Researcher: The target is an archaeal HEPN domain-containing protein, with this sequence: MKGYEECMGNGLLRKIPPSRQKAGESMKAAKNWIGEAEKNIQNQTFNSSVISSYLAMFHSARSILFKDGVREKSHFCIARYLEEKYAKPGSLEQKWIDLLDYYRDLRHERPIQHKFFH

The starting nanobody, numbered sequentially along its chain, is: QVQLVESGGGLVQTGDSLRLSCAASGRTSFLVNLGWFRQAPGKERELVAAINLFLDSTYYADFAKGRFTISRDNAKNMLYLRMSSLKPEDTAVYYCAASVIVRLVLPPNQYQYWGQGTQVTVSS

The two are predicted to dock like this:
Amino acid sequence: MKGYEECMGNGLLRKIPPSRQKAGESMKAAKNWIGEAEKNIQNQTFNSSVISSYLAMFHSARSILFKDGVREKSHFCIARYLEEKYAKPGSLEQKWIDLLDYYRDLRHERPIQHKFFH
Amino acid sequence: QVQLVESGGGLVQTGDSLRLSCAASGRTSFLVNLGWFRQAPGKERELVAAINLFLDSTYYADFAKGRFTISRDNAKNMLYLRMSSLKPEDTAVYYCAASVIVRLVLPPNQYQYWGQGTQVTVSS
Repeated sequence: MKGYEECMGNGLLRKIPPSRQKAGESMKAAKNWIGEAEKNIQNQTFNSSVISSYLAMFHSARSILFKDGVREKSHFCIARYLEEKYAKPGSLEQKWIDLLDYYRDLRHERPIQHKFFH
Repeated sequence: QVQLVESGGGLVQTGDSLRLSCAASGRTSFLVNLGWFRQAPGKERELVAAINLFLDSTYYADFAKGRFTISRDNAKNMLYLRMSSLKPEDTAVYYCAASVIVRLVLPPNQYQYWGQGTQVTVSS
């Protein structure tokens, strides 16, 4: 009854042909969002920098899924896939999955984070 | 919450070396960017060096290049700044700081967690 099993059972993770090309496109997107985080710092909005940081990590994660021949239909499920297939076997530190989840939550709870970070 | 505690500051002479330490505790798993800042009297707080755990990269301000080394011990949740060839102009309060932002070089207002600071005084 873990999140990964529900993601698979509900079709939120589905098998596709593996693609190095799409993986490369996702890495390019990740790099572009790192650049947006830099622009957002110049505009001095912390929340925009958090959003850009999240999207950079998300697209880095999606590159892995494209290499594995998997397509996610929700941001929650990409983290569950990486947790099951990479973190549990020891190929990826769990901290990066936790950070991806943390960024996703921060994106939705911006006002609370603002109050606590100053 | 995250707590950062610096140690290792003090009074030294020009040319000496000194190692600053920063102990991190609490919910440290969300930290991506770790850095050292300094603030001399009457000046703005400025970045000295940073490590980015996501990018696996380091940054040094121009005044620090070749003289200062940032490093960390993941197992102990420790961040270090080894300073060598110290000069009187390195006199400042040095701060350990941490951020959840992926970008390597960040201004102070993009760091969420700060230590109390440790004084480094370099005499002639």

Modeller: Every structure and binding outcome discussed here is a computational prediction rather than a measurement.

Researcher: The first step is I101S in CDR3, where the binder's isoleucine rests against target F46, S49 and V50. What happens?

Modeller: The modelled interaction gets weaker, and the variant has no reliable bound position. Serine is small and polar, so it probably leaves a largely nonpolar patch uncovered. The starting design remains our template, the design on which each swap is made.

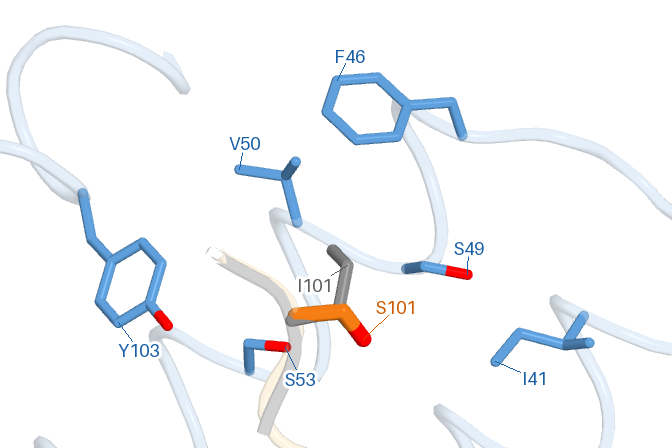
I101S laid onto the earlier pose near target F46, S49 and V50, with the old side chain gray, the new one orange and target residues blue. The close-ups each come from a single predicted structure, whose polar contacts are dashed; a bond that most other predictions lack is treated as absent in the text.

Researcher: What about F30R in CDR1? The phenylalanine lies against target D98, L99 and Y102.

Modeller: This swap is predicted to diminish binding, and no dependable pose emerges. Arginine could in principle pair with target D98, but that apparently cannot replace a ring packed against the neighboring leucine and tyrosine. The binder keeps F30.

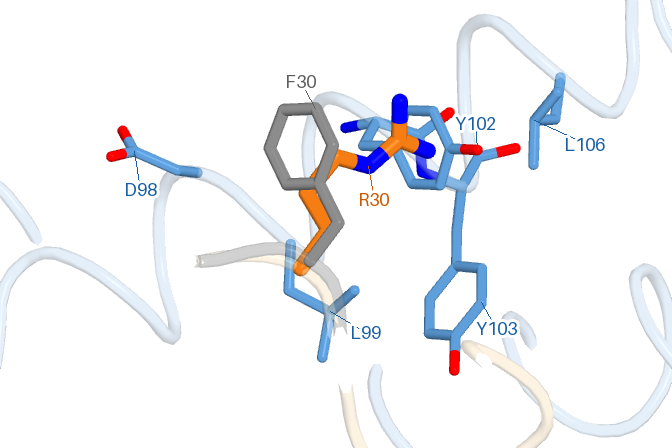
F30R superimposed on the earlier pose, beside target D98, L99 and Y102.

Researcher: Next is V102L/L104H in CDR3. Binder V102 touches target S53, M57 and Y103, with a backbone hydrogen bond to S53, while binder L104 has no consistent partner.

Modeller: Predicted affinity increases, and this becomes the template. Binder L102 keeps the backbone bond and contacts target I34, S53 and A56. Binder H104 also leans on I34, and their backbones form a hydrogen bond. Engaging I34 plausibly helps, though neither swap can take the credit alone.

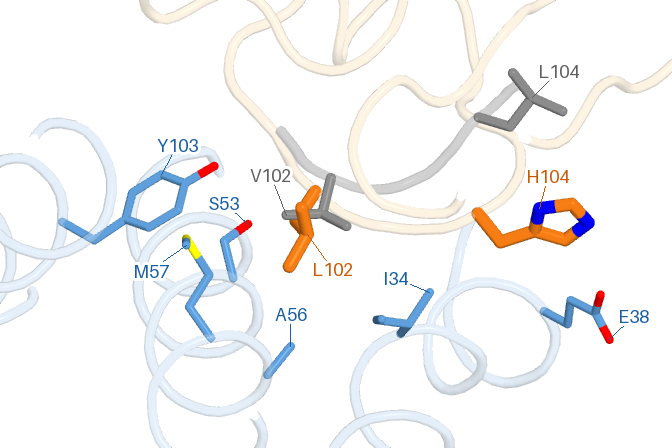
V102L/L104H with target I34, E38, S53, A56, M57 and Y103.

Researcher: And I101L/L102Y? Binder I101 covers target F46, S49 and V50, and L102 has the contacts you just described.

Modeller: The modelled interface deteriorates sharply, leaving no trustworthy pose from which to read contacts. Tyrosine may be too bulky for the space by target S53, or leucine's different branching may fit poorly at binder position 101. The effects cannot be separated, and neither swap is kept.

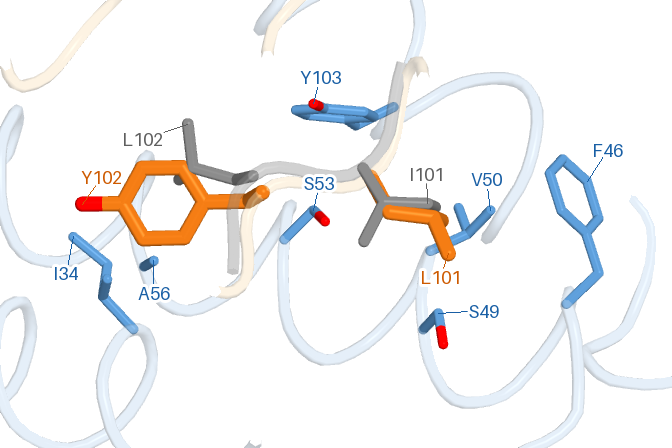
I101L/L102Y laid onto the earlier pose, among target I34, F46, V50 and S53.

Researcher: How does V100L fare? This CDR3 valine touches target F46 and Y102, and its backbone bonds to target Y103.

Modeller: Predicted affinity is essentially unchanged, so the template stands. Leucine makes the same contacts, which suggests that the extra carbon adds little. Elsewhere, binder L102 gains target M57, while binder H104 loses its backbone bond to target I34.

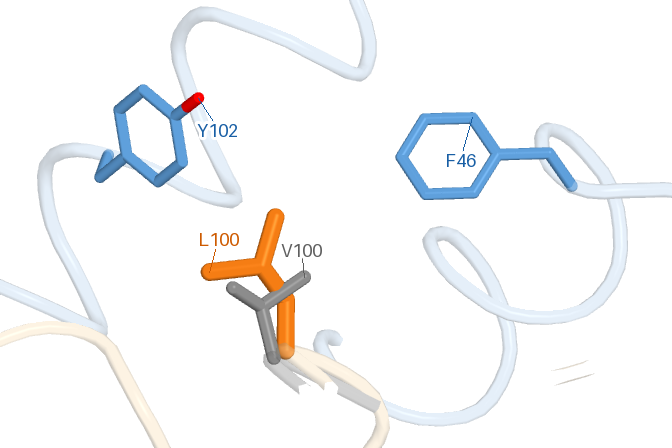
V100L beside target F46 and Y102.

Researcher: In CDR2, binder L55 sits against target I34. What does L55F do?

Modeller: The modelled interaction holds about level, and L55 stays. The ring still meets target I34, but binder F54 and L102 lose that residue, and binder V100 loses target F46. In exchange, binder R103 touches target E38 and bonds to target S52, and the binder's H104 backbone bonds to E38. These shifts seem to cancel.

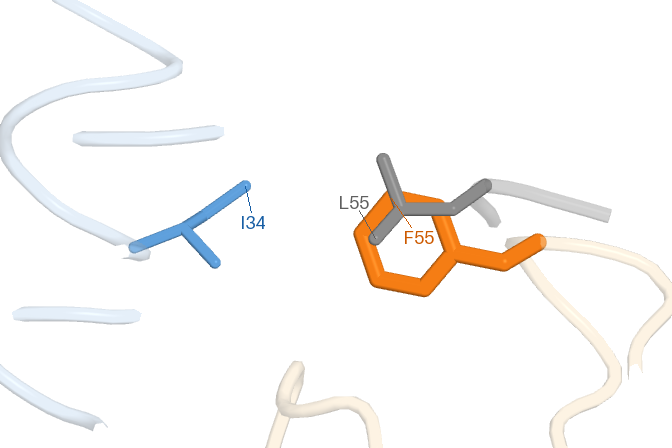
L55F next to target I34.

Researcher: Nearby, binder L53 only grazes target K95 and W96. What comes of L53I?

Modeller: Predicted affinity decreases, so the swap is dropped. Isoleucine does settle against target W96, but binder S29 and L31 lose their backbone bonds to target K95, and binder L102 loses target I34. Branching closer to the backbone may shift the neighboring loops, costing more than the local contact gains.

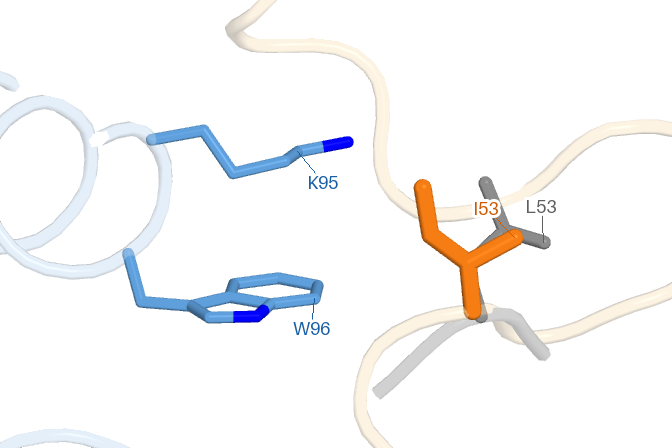
L53I with target K95 and W96.

Researcher: Take Q110W in CDR3. The glutamine hydrogen-bonds to target S49 and to the backbone of target Q44.

Modeller: The modelled interaction gets much weaker, with no convincing placement of the binder. A glutamine amide can both donate and accept hydrogen bonds. Tryptophan probably cannot reproduce that arrangement and may crowd the site as well. The template retains Q110.

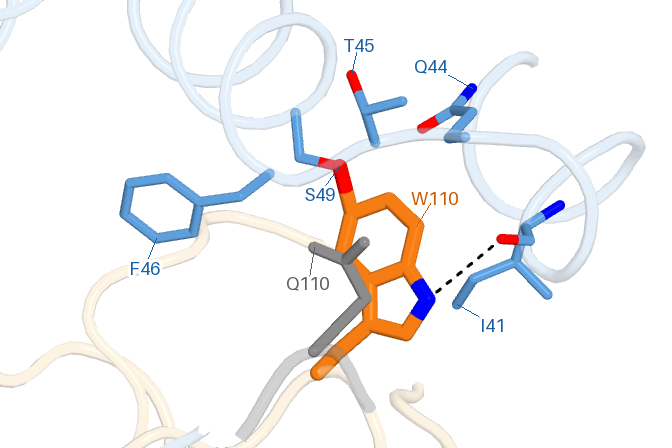
Q110W near target I41, Q44, F46 and S49.

Researcher: What about F54M in CDR2, where the ring contacts target I34 and W96?

Modeller: Here the modelled interface deteriorates, and the template is unchanged. Methionine reaches target M57 and W96, but the backbone bonds from binder S29 to target K95 and from binder H104 to target I34 disappear, as does binder L102's contact with target A56. A flexible chain may brace this region less well than a rigid ring.

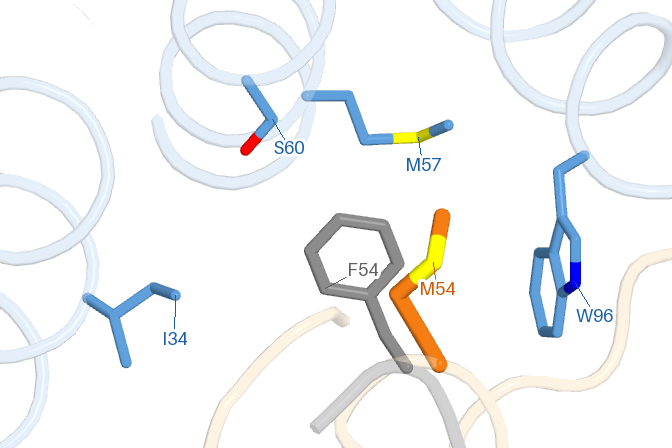
F54M among target I34, M57, S60 and W96.

Researcher: Now R103S in CDR3. In the template, the arginine lies along target E36 and A37 and hydrogen-bonds to target Q44.

Modeller: That is predicted to boost binding, and it joins the template. Serine merely brushes target A37, E38 and I41. Binder L102 gains target M57 and the binder's H104 backbone bonds to target E38, while binder F54, L55 and L102 all lose target I34. Serine's own contacts do not explain the gain, but removing a long side chain may let the loop settle better.

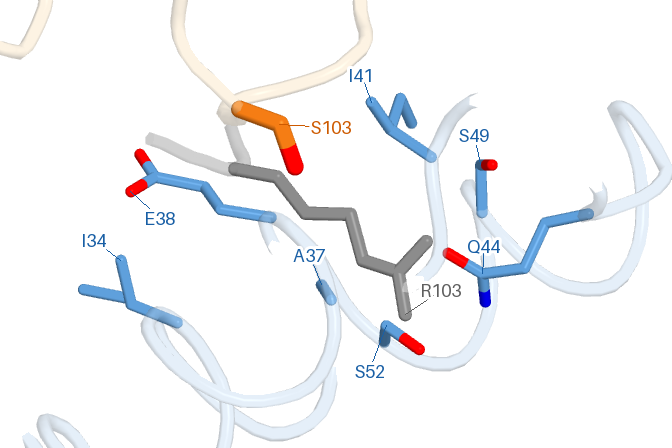
R103S with target A37, E38, I41 and Q44.

Researcher: Binder L53 still makes only glancing contact with target K95 and W96. How does L53F compare?

Modeller: There is no clear change in predicted affinity, so leucine stays. Binder Q112 gains a hydrogen bond to target Y102, but the new ring skims the same two residues as before. The extra bulk appears to be tolerated without being used.

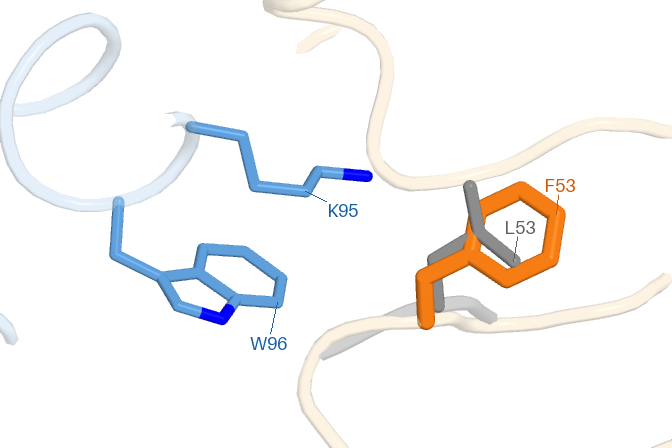
L53F beside target K95 and W96.

Researcher: And V100I? The valine now rests on target Y102 and Y103, with its backbone bonded to Y103.

Modeller: The modelled interface is about as good as before, and valine is retained. Isoleucine keeps the backbone bond and moves its packing to target F46. Together with V100L, this suggests that the position accepts several aliphatic shapes.

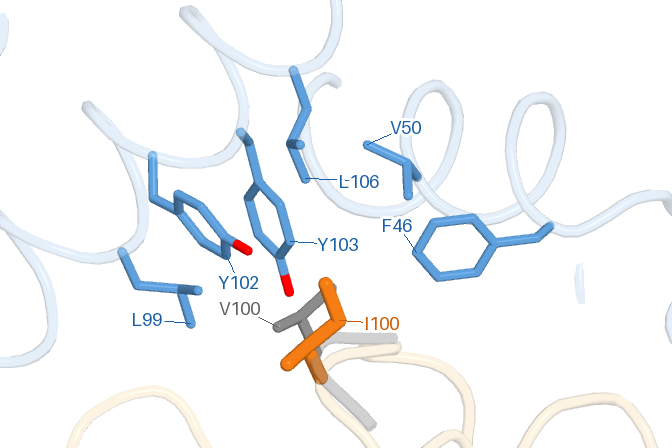
V100I near target F46, Y102 and Y103.

Researcher: Further along CDR3, binder L106 contacts target I41. What follows from L106Y?

Modeller: Predicted affinity decreases steeply, and the swap is discarded. Tyrosine finds no lasting partner. Binder H104, V105 and N109 gain contacts with target I34, E38 and I41, respectively. However, binder V100 loses target Y102, binder P107 loses target Q42, and binder Q110 loses its bond to the target's Q44 backbone. The larger, more polar ring probably cannot take leucine's place and rearranges the loop.

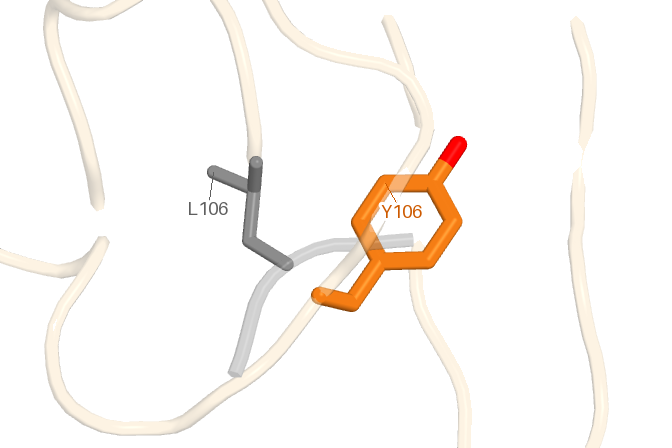
L106Y with the old binder laid onto the new pose, and no target residue close enough to draw.

Researcher: Back in CDR2, binder F54 now touches just target W96. What does F54W give?

Modeller: The modelled interaction gets stronger, making this the new template. Tryptophan spans target M57 and W96, and binder L102 regains target I34. Methionine reaches the same pair yet fares worse, albeit on an earlier template, so the benefit likely comes from a broad, rigid aromatic face.

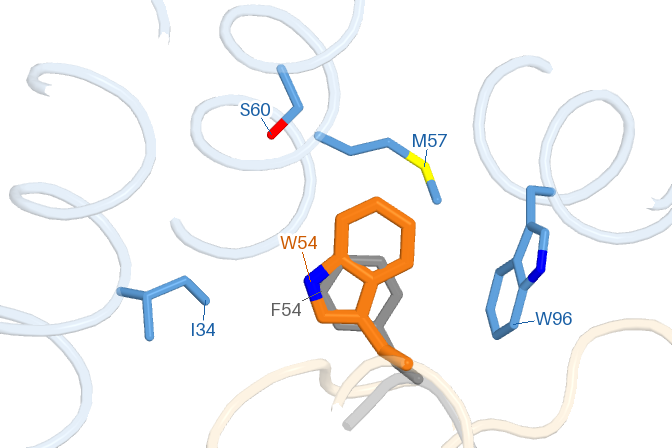
F54W among target I34, M57, S60 and W96.

Researcher: Consider L102T. The binder's leucine touches target I34, S53 and M57, and its backbone bonds to S53.

Modeller: This step is predicted to diminish binding, so L102 stays. Threonine keeps the backbone bond and adds another hydrogen bond to target S53, but leucine's packing is gone. Binder S103 gains target I41, while binder L53 loses target W96. Nonpolar coverage seems to be worth more here than an added polar bond.

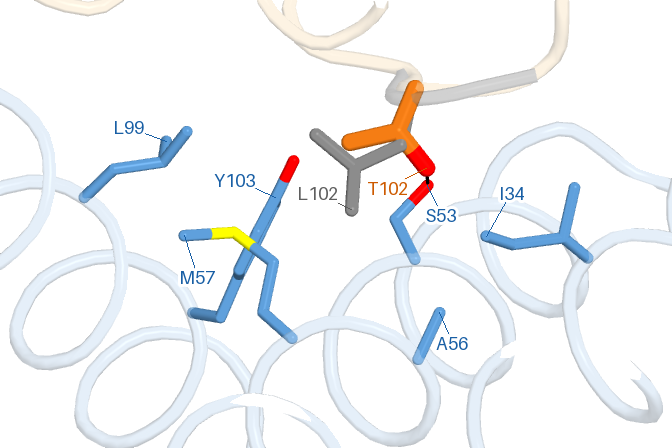
L102T with target I34, S53, A56 and M57.

Researcher: What about S29N/V100I? In CDR1, the S29 backbone bonds to target K95. Binder V100 touches target Y102 and has its backbone bond to target Y103.

Modeller: Predicted affinity stays roughly where it is, and neither swap is adopted. Asparagine only brushes target K95 and D98, without the backbone bond. Isoleucine again turns to target F46 while keeping its own bond, and binder L102 picks up target Y103. Small losses and gains may offset each other.

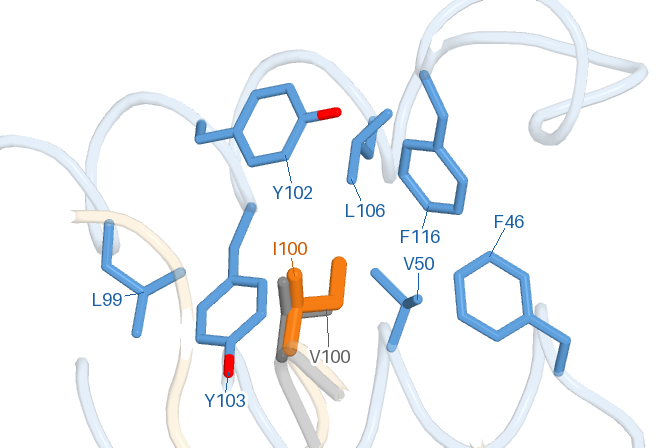
The V100I swap of this pair, near target F46, Y102 and Y103.

Researcher: And V32I/H104L? In CDR1, V32 lightly touches target W96, L99 and Y103. In CDR3, the H104 backbone bonds to target E38.

Modeller: The modelled interface deteriorates greatly, and the template stands. Binder I32 presses on target W96 and L99, and binder L104 keeps the backbone bond. But binder S29 and L31 lose their bonds to target K95, binder L53 loses target W96, and binder R72 comes close to K95, putting two positive charges together. Added bulk at position 32 may displace CDR1, though losing the histidine could also contribute.

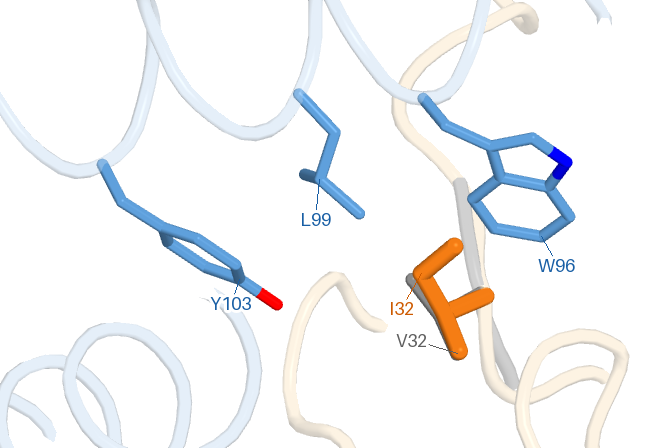
The V32I swap of this pair, beside target W96, L99 and Y103.

Researcher: Which design comes out best overall?

Modeller: The one carrying F54W/V102L/R103S/L104H. Its modelled interaction is far stronger than the starting design's, although confidence in the predicted interface is moderate. Its sequence is: QVQLVESGGGLVQTGDSLRLSCAASGRTSFLVNLGWFRQAPGKERELVAAINLWLDSTYYADFAKGRFTISRDNAKNMLYLRMSSLKPEDTAVYYCAASVILSHVLPPNQYQYWGQGTQVTVSS

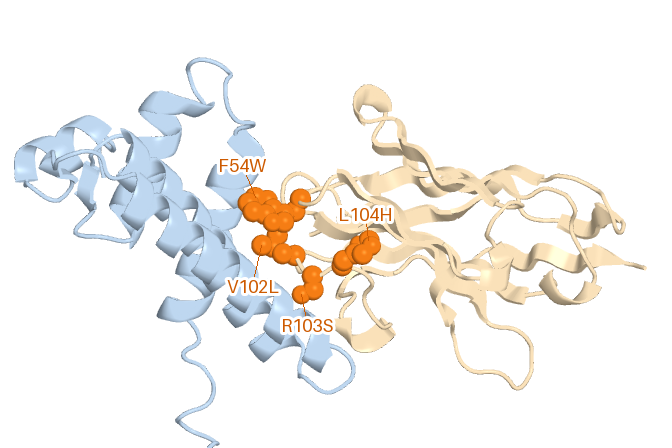
The whole final complex, with the target pale blue, the binder pale orange and side chains that differ from the start as orange spheres.

Researcher: So what does this target want from a binder?

Modeller: The predictions favor well-fitted nonpolar side chains against its helices. In CDR3, that means I101 on target F46, S49 and V50, L102 on target I34, S53 and M57, and L106 on target I41. In the other loops they favor aromatic rings, with F30 against target D98, L99 and Y102, and W54 across target M57 and W96.

They also favor preserving the hydrogen bonds around that packing: binder Q110 to target Q44 and S49, the CDR1 backbone to target K95, and the CDR3 backbone to target E38, S53 and Y103. On the binder, a small serine is preferred to arginine at 103, while histidine at 104 is supported only in combination. Position 100 accepts valine, leucine or isoleucine, and positions 53 and 55 accept leucine or phenylalanine.

The predictions disfavor small polar residues at binder positions 101 and 102, arginine at 30, isoleucine at 53, methionine at 54, and large rings at 106 and 110. They also warn against gaining a local contact at the expense of hydrogen bonds elsewhere, particularly those to target K95.